User: The target is an archaeal pilus assembly protein, or possibly one domain of it.

Target sequence: MYADTDFFLALLKKNDWLKRNAERIYKNYKNEMWTSGLTLNELILISYREGNDPIEIVEKASRLIEIREPIIGTEGYLSACYLMKKYDMTPFDALHAVYCGKDAIISSDKKYDEIGLKRIKLEEK

Starting minibinder: NISMKEEAKEMFKDFKKYLKSKKAPKELEKFVDDYEKELDKIDDEEEAKQLAGLFLREIPQAAQEYQ

In silico complex, binder last:
Amino acid sequence: MYADTDFFLALLKKNDWLKRNAERIYKNYKNEMWTSGLTLNELILISYREGNDPIEIVEKASRLIEIREPIIGTEGYLSACYLMKKYDMTPFDALHAVYCGKDAIISSDKKYDEIGLKRIKLEEK
Amino acid sequence: NISMKEEAKEMFKDFKKYLKSKKAPKELEKFVDDYEKELDKIDDEEEAKQLAGLFLREIPQAAQEYQ
Repeated sequence: MYADTDFFLALLKKNDWLKRNAERIYKNYKNEMWTSGLTLNELILISYREGNDPIEIVEKASRLIEIREPIIGTEGYLSACYLMKKYDMTPFDALHAVYCGKDAIISSDKKYDEIGLKRIKLEEK
Repeated sequence: NISMKEEAKEMFKDFKKYLKSKKAPKELEKFVDDYEKELDKIDDEEEAKQLAGLFLREIPQAAQEYQ
């Protein structure tokens, strides 16, 4: 199962409203979870914007969930562009969908349902 | 106003044109051909939309496999 950045934010932030749901999903599925370096890149960007320590965030994220680095190639980036234009997805959400591939995604973003991803709904108890 | 099936057909055609322009492996063009064949069997707008979404998520892995 692929975890997007919203799942990591729910686990790592003190006051995230999804934190209980994220902890439940993590407890149940942690040995079946993975994410990509795209999630680390997004967490680094968020830490920069918020003035947080990116070293600490990356170290924590890497200890929580397996990081895989699949190569998506130009075809992957082109696919993400089609997802952005045709499905009105943000760049990071489109890239998460491409990295996720055939797997289920753990996310609160309902947009993934529109492209036929099997979603473990972070927003549901 | 074009249907989801027509949009998907155009996307597969354009993606295949791209693959030909970079001289991609024939197996990857066949991957697109198989999706075109599946689309022809679909009349439902939501099914067509989901097939196109599936293609966009699978083609990157197929491209890596056929390198």

The structures and effects discussed here are predictions from a structural model, plausible but not confirmed by measurement.

The first trial changes the binder by Tyr18His + Leu56Gln. What happens?

Model: The pair is predicted to be strongly deleterious. In the starting design, Tyr18 on helix 1 rests against the target's Leu78, and Leu56 on helix 3 lies among the target's Ser79, Tyr82 and Leu83. The variant cannot be placed reliably. Putting more polar side chains on this largely hydrophobic patch probably costs it, though either swap could be responsible.

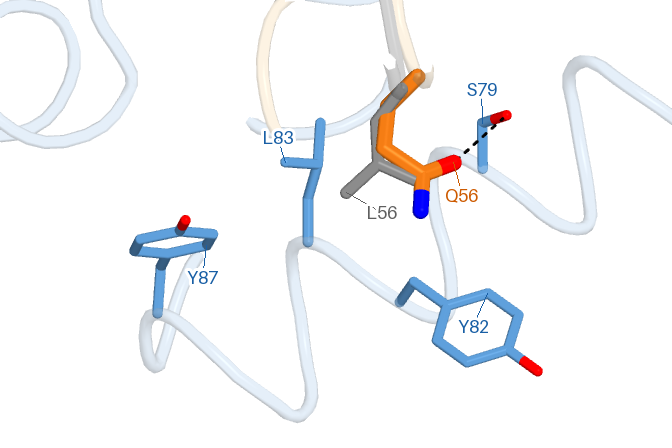
Leu56Gln beside the target's Ser79, Tyr82, Leu83 and Tyr87, with the old side chain gray, the new one orange and target residues blue. Each close-up shows one of several predicted models, with close polar atoms joined by dashes; the text goes by what most predictions agree on, which may be fewer bonds.

User: What about Phe15Ile + Tyr18Ala?

Model: It comes out far behind in the prediction. Both helix 1 rings cover the target's Leu78, and Phe15 also reaches the target's Tyr82. No dependable binding position emerges, plausibly because the smaller replacements leave that surface uncovered.

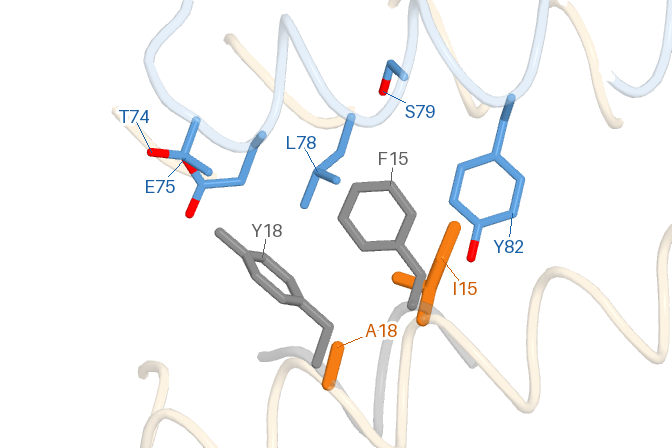
Phe15Ile + Tyr18Ala near the target's Glu75, Leu78, Ser79 and Tyr82.

User: How does Ile59Asn do?

Model: Predicted affinity is much lower, and the binder's placement becomes uncertain. Ile59 on helix 3 only grazes the target's Ser79, so its contacts do not explain the loss. It may support the binder's own core, where polar asparagine would fit poorly.

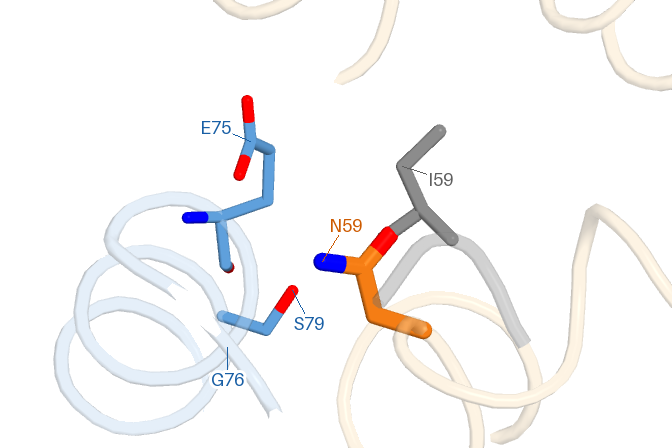
Ile59Asn, laid onto the earlier design's pose, near the target's Glu75, Gly76 and Ser79.

User: And Gly53Glu + Gln64Lys?

Model: This comes out behind in the prediction, without a trustworthy pose. On helix 3, the backbone of Gly53 hydrogen-bonds to the target's Tyr87, while Gln64 leans on the target's Ile71. Glutamate might crowd the close approach that glycine allows, but the trial does not separate the swaps.

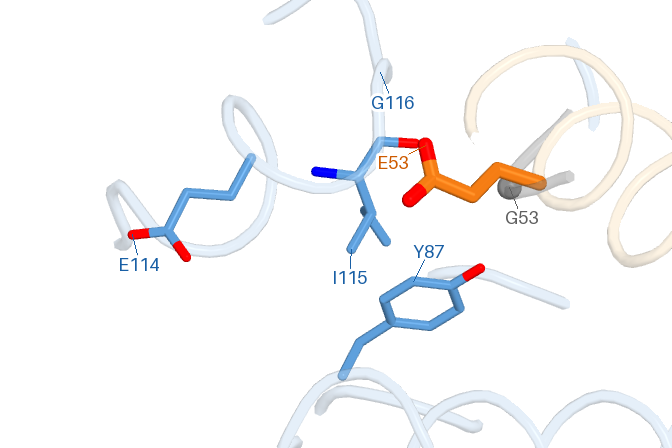
Gly53Glu beside the target's Tyr87, Glu114, Ile115 and Gly116.

User: What does Lys49Glu + Leu56Lys do?

Model: It is predicted to be highly deleterious, and the complex no longer settles into a clear arrangement. Lys49 on helix 3 normally lies against the target's Tyr87 and forms a salt bridge with its Glu114. Glutamate would turn that attraction into repulsion, while Lys56 would bring a charge into leucine's hydrophobic site.

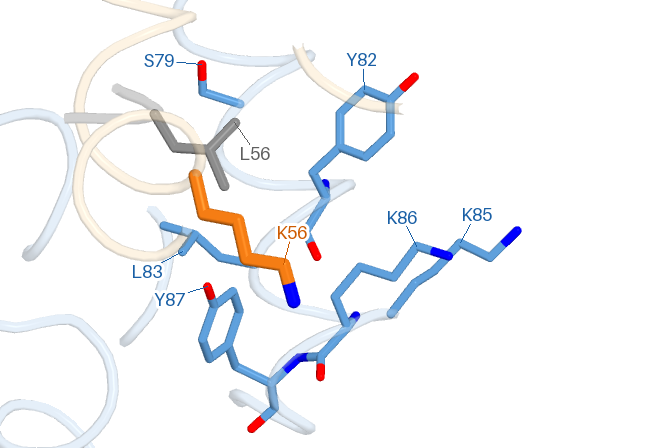
Leu56Lys, laid onto the earlier design's pose, near the target's Ser79, Tyr82, Leu83 and Tyr87.

User: How about Phe15Trp?

Model: The swap comes out far ahead in the prediction and becomes the current lead. Tryptophan keeps phenylalanine's contacts with the target's Leu78 and Tyr82 and extends to its Glu75 and Ser79, so the larger ring appears to cover this helix more fully. The binder's Tyr18 also gains a hydrogen bond to the target's Glu75, and its Gln50 gains one to the backbone of the target's Asp113.

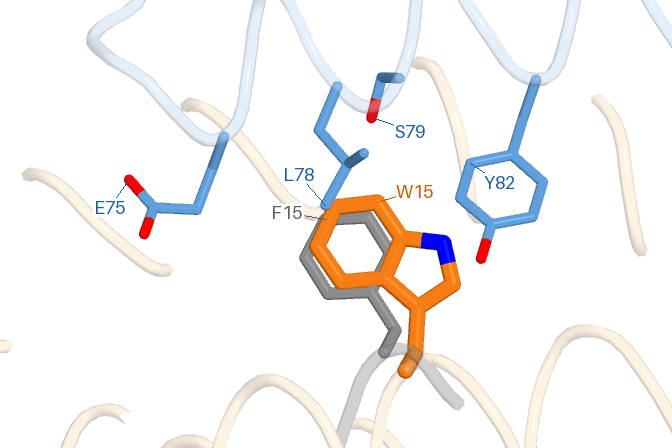
Phe15Trp against the target's Glu75, Leu78, Ser79 and Tyr82.

User: Building on that, what does Leu56Val + Glu58Met give?

Model: Predicted affinity is far lower than the current lead's. Val56 still meets the target's Ser79 and Leu83 but no longer reaches its Tyr82. Further along helix 3, Met58 touches the target's Lys102 as glutamate does, but without the complementary charge. Either loss could matter, and valine also suits a helix less well than leucine.

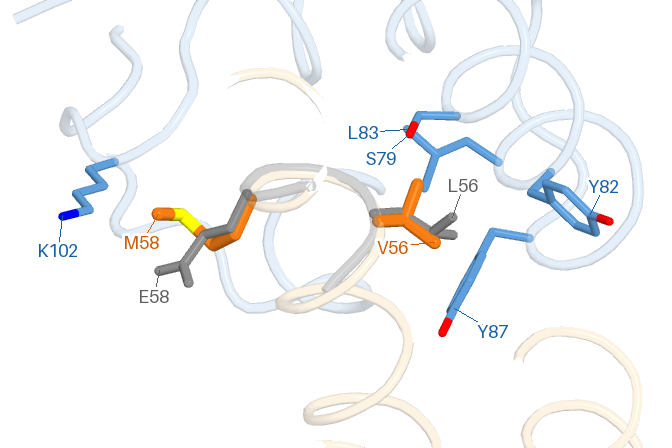
Leu56Val + Glu58Met near the target's Ser79, Tyr82, Leu83 and Lys102.

User: What happens with Pro60Val + Gln61Leu?

Model: The prediction puts it far behind, with no reliable docking position. Pro60 on helix 3 nestles against the target's Glu75, Gly76 and Val98, whereas Gln61 just brushes the target's Lys102. Proline's compact ring, or the bend it can give a helix, may be what fits here, although Leu61 could also contribute to the loss.

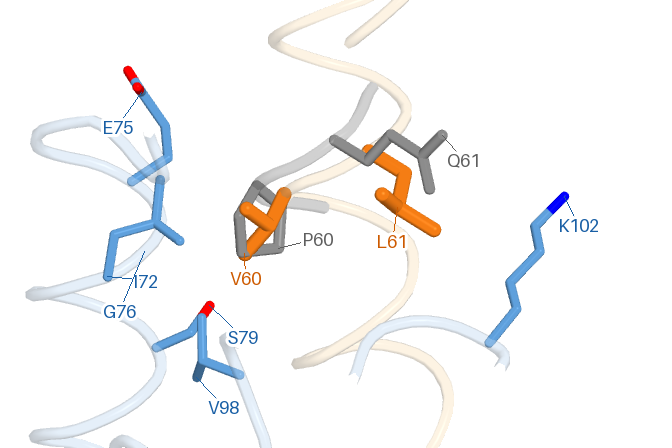
Pro60Val + Gln61Leu near the target's Glu75, Gly76, Val98 and Lys102.

User: And Glu46Val + Lys49Phe?

Model: Together they are predicted to be very deleterious. Val46 on helix 3 loses glutamate's marginal contact with the target's Glu114. Phe49 stays against the target's Tyr87 but cannot form lysine's salt bridge to that Glu114, and the binder's Gln50 loses its bond to the backbone of the target's Asp113. This acidic region seems poorly suited to hydrophobic replacements.

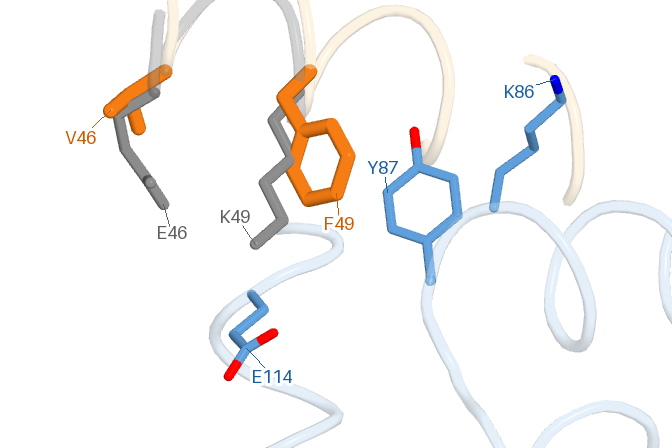
Glu46Val + Lys49Phe near the target's Lys86, Tyr87 and Glu114.

User: What about Lys49Arg?

Model: It is predicted to be neutral, so the current lead stays. Arginine keeps the contact with the target's Tyr87 and the salt bridge to its Glu114, trading some close contact with that glutamate for a hydrogen bond to the backbone of the target's Lys86. Either long, positive side chain seems to serve.

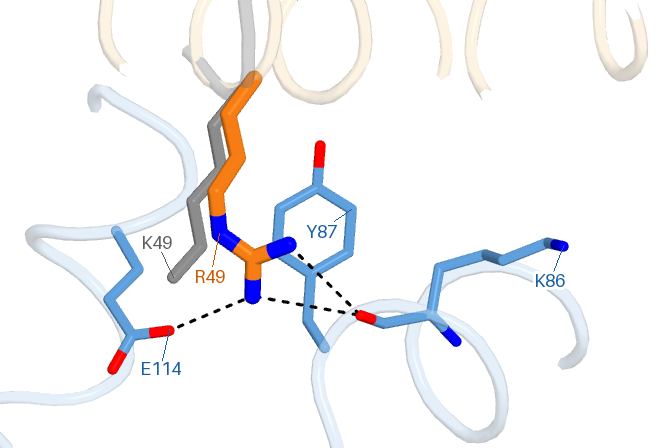
Lys49Arg beside the target's Lys86, Tyr87 and Glu114.

User: And Lys49Arg + Gln50Lys?

Model: This pair is predicted to be beneficial, and both swaps enter the current lead. Since Arg49 alone is neutral, Lys50 probably makes the difference, at least alongside arginine. The contacts do not show why: Lys50 stays against the target's Gly116 and loses glutamine's bond to the backbone of its Asp113. Extra positive charge near the target's Asp113 and Glu114 is one possible reason.

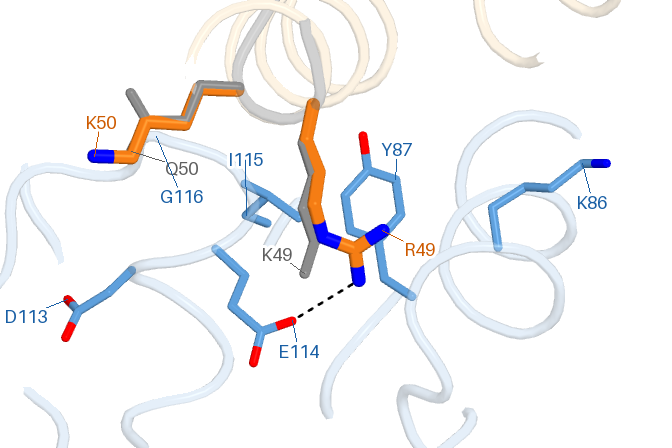
Lys49Arg + Gln50Lys near the target's Tyr87, Asp113, Glu114 and Gly116.

User: How does Tyr18Ile + Gln64Phe fare?

Model: It falls far behind in the prediction. Ile18 loses tyrosine's hydrogen bond to the target's Glu75 and only skims its Leu78 and Tyr82, while Phe64 preserves the contact with the target's Ile71. New salt bridges, from the binder's Lys22 and Glu58 to the target's Glu75 and Lys102 respectively, do not compensate. The missing tyrosine is the likelier cause.

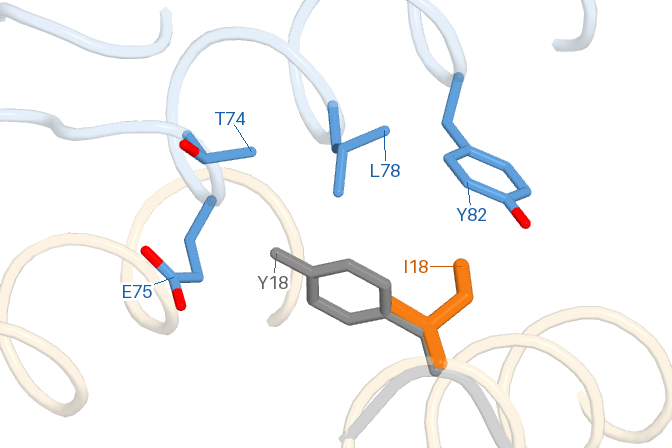
Tyr18Ile near the target's Glu75, Leu78 and Tyr82.

User: What does Arg49Pro + Lys50Asn do?

Model: Predicted affinity is lower. Pro49 holds on to the target's Tyr87 but gives up the salt bridge to its Glu114. Asn50 remains against the target's Gly116 and adds a hydrogen bond to its backbone. Removing both positive charges may outweigh that bond, and proline could also strain the helix.

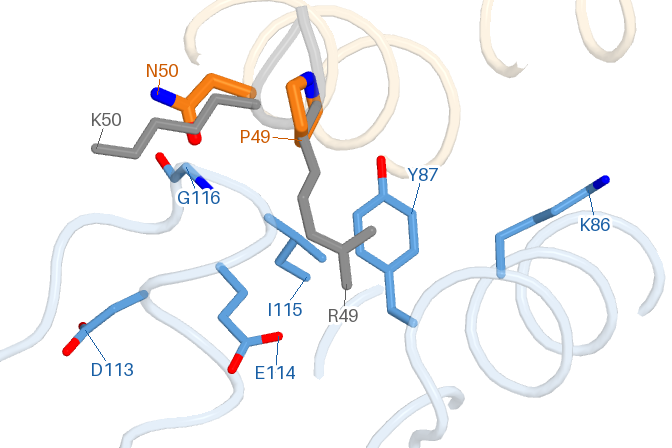
Arg49Pro + Lys50Asn near the target's Tyr87, Glu114 and Gly116.

User: How about Leu54Pro + Pro60Ala?

Model: The combination is predicted to be severely deleterious. Ala60 retains the target's Glu75 but loses its Gly76 and Val98. Pro54 meets the target's Gly116, where leucine makes only a glancing contact with the target's Ile115. The backbones of the binder's Arg49 and Gly53 also lose their bonds to the target's Tyr87, suggesting that relocating the proline reshapes helix 3.

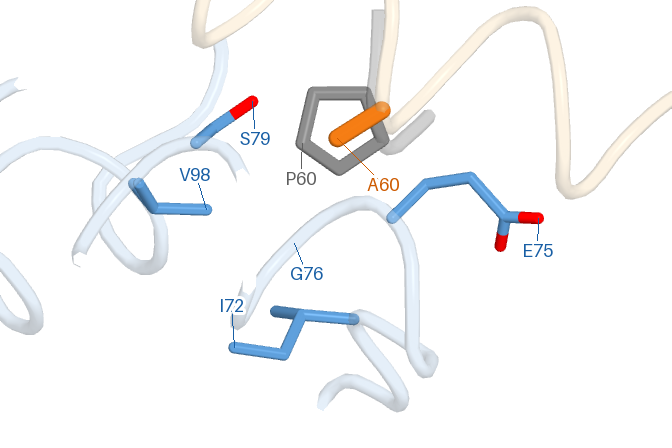
Pro60Ala near the target's Glu75, Gly76 and Val98.

User: And Leu56Ala + Gln64Asn?

Model: It comes out behind in the prediction. Ala56 keeps its backbone bond to the target's Ser79, but its small side chain rests only on the target's Leu83, losing Tyr82 there. Asn64 trades side-chain contact with the target's Ile71 for a bond to that residue's backbone. Helix 1 gains contacts with the target's Lys86 and Tyr87 while the binder's Arg49 loses its salt bridge, so the binder may shift around an underfilled site.

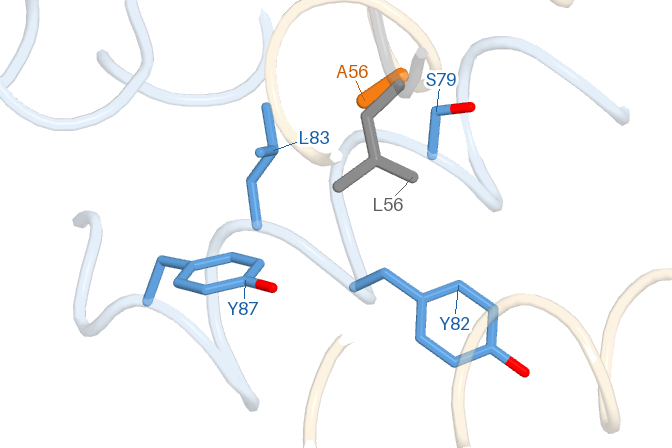
Leu56Ala beside the target's Ser79, Tyr82, Leu83 and Tyr87.

User: What happens with Met11Ile + Tyr35Phe?

Model: Predicted affinity is higher, and the current lead takes on both swaps. On helix 1, Ile11 contacts the target's Lys86 where methionine contacts its Tyr82, and the binder's Asp14 now rests on that tyrosine. Position 35 on helix 2 has no lasting target contact before or after, so any effect is probably within the binder. Neither swap can be credited alone.

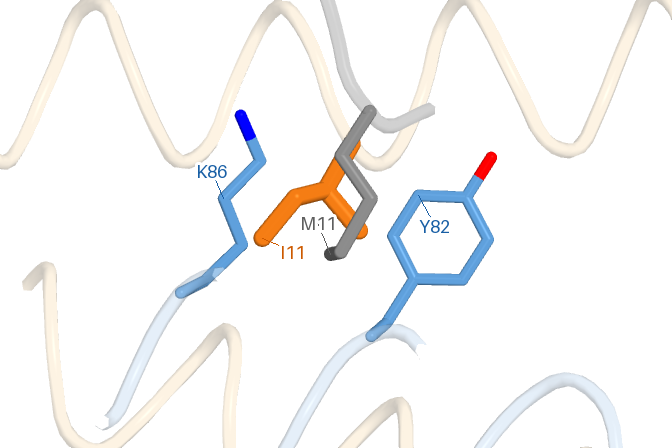
Met11Ile near the target's Tyr82 and Lys86.

User: What about Tyr18Arg + Gln64Arg?

Model: A large drop in affinity is predicted. Arg18 still touches the target's Leu78 and hydrogen-bonds to its Tyr82, but abandons its Glu75 despite the opposite charge. Arg64 bonds to the backbone of the target's Ile71 instead of lying against that residue. The binder's Trp15 and Pro60 lose the target's Ser79 and Val98 respectively, suggesting a looser fit.

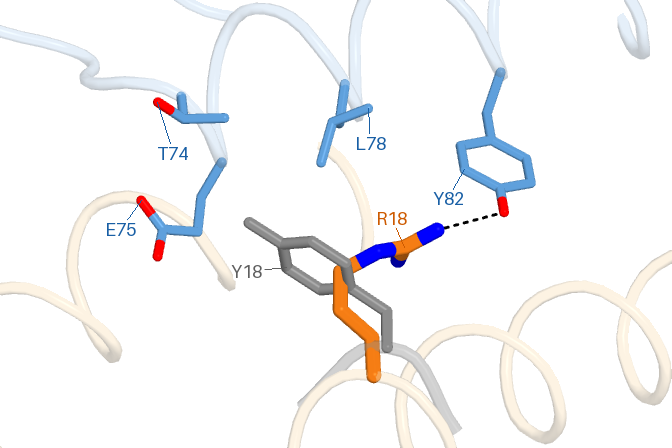
Tyr18Arg near the target's Glu75, Leu78 and Tyr82.

User: And Leu54Gln + Gln61Ile?

Model: This comes out ahead in the prediction and becomes the current lead. Gln54, like leucine, scarcely reaches the target's Ile115. Ile61 settles against the target's Gly101 and Lys102, where glutamine has no consistent contact. That added coverage may explain the gain, though the swaps are not separated. The binder's Arg49 also rearranges, losing its salt bridge to the target's Glu114 and bonding to that residue's backbone instead.

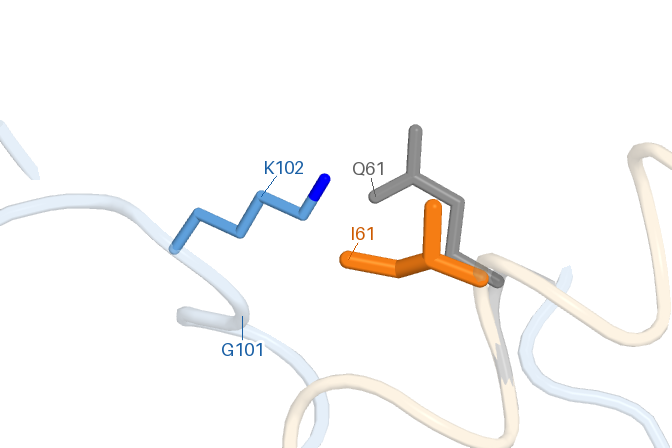
Gln61Ile beside the target's Gly101 and Lys102.

User: Which design is best overall, and what does this target want from a binder?

Model: The current lead is best, far ahead of the start in the prediction and with a confidently modelled interface. It carries Met11Ile + Phe15Trp + Tyr35Phe + Lys49Arg + Gln50Lys + Leu54Gln + Gln61Ile.

Final sequence: NISMKEEAKEIFKDWKKYLKSKKAPKELEKFVDDFEKELDKIDDEEEARKLAGQFLREIPIAAQEYQ

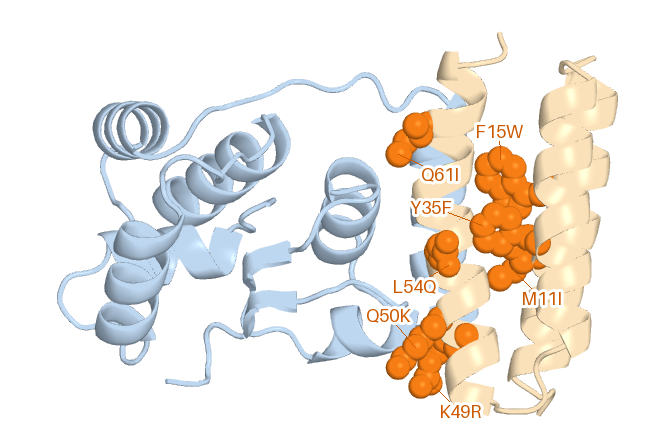
The final complex, with the target pale blue, the binder pale orange and side chains that differ from the start as orange spheres.

The predictions favor broad coverage of the target helix running from Glu75 to Tyr87. On the binder, that means a large aromatic at 15, with tryptophan the clearest single gain, tyrosine at 18 for both packing and a hydrogen bond, and leucine at 56. Every variant replacing Tyr18 or Leu56 falls behind, though always with another swap present.

They also favor long, positive side chains at binder positions 49 and 50, near the target's Asp113 and Glu114, and compact proline at 60 against the target's Gly76. Isoleucines at binder positions 11 and 61 appear to extend the hydrophobic contact. The binder's Arg57, never varied, bonds to the backbone of the target's Gly101, Ile115 and Gly116.

The predictions argue against shrinking the hydrophobic anchors, putting polar residues at binder positions 56 or 59, removing the positive charge at 49, or relocating the proline in helix 3. New hydrogen bonds and salt bridges do not appear to make up for lost packing.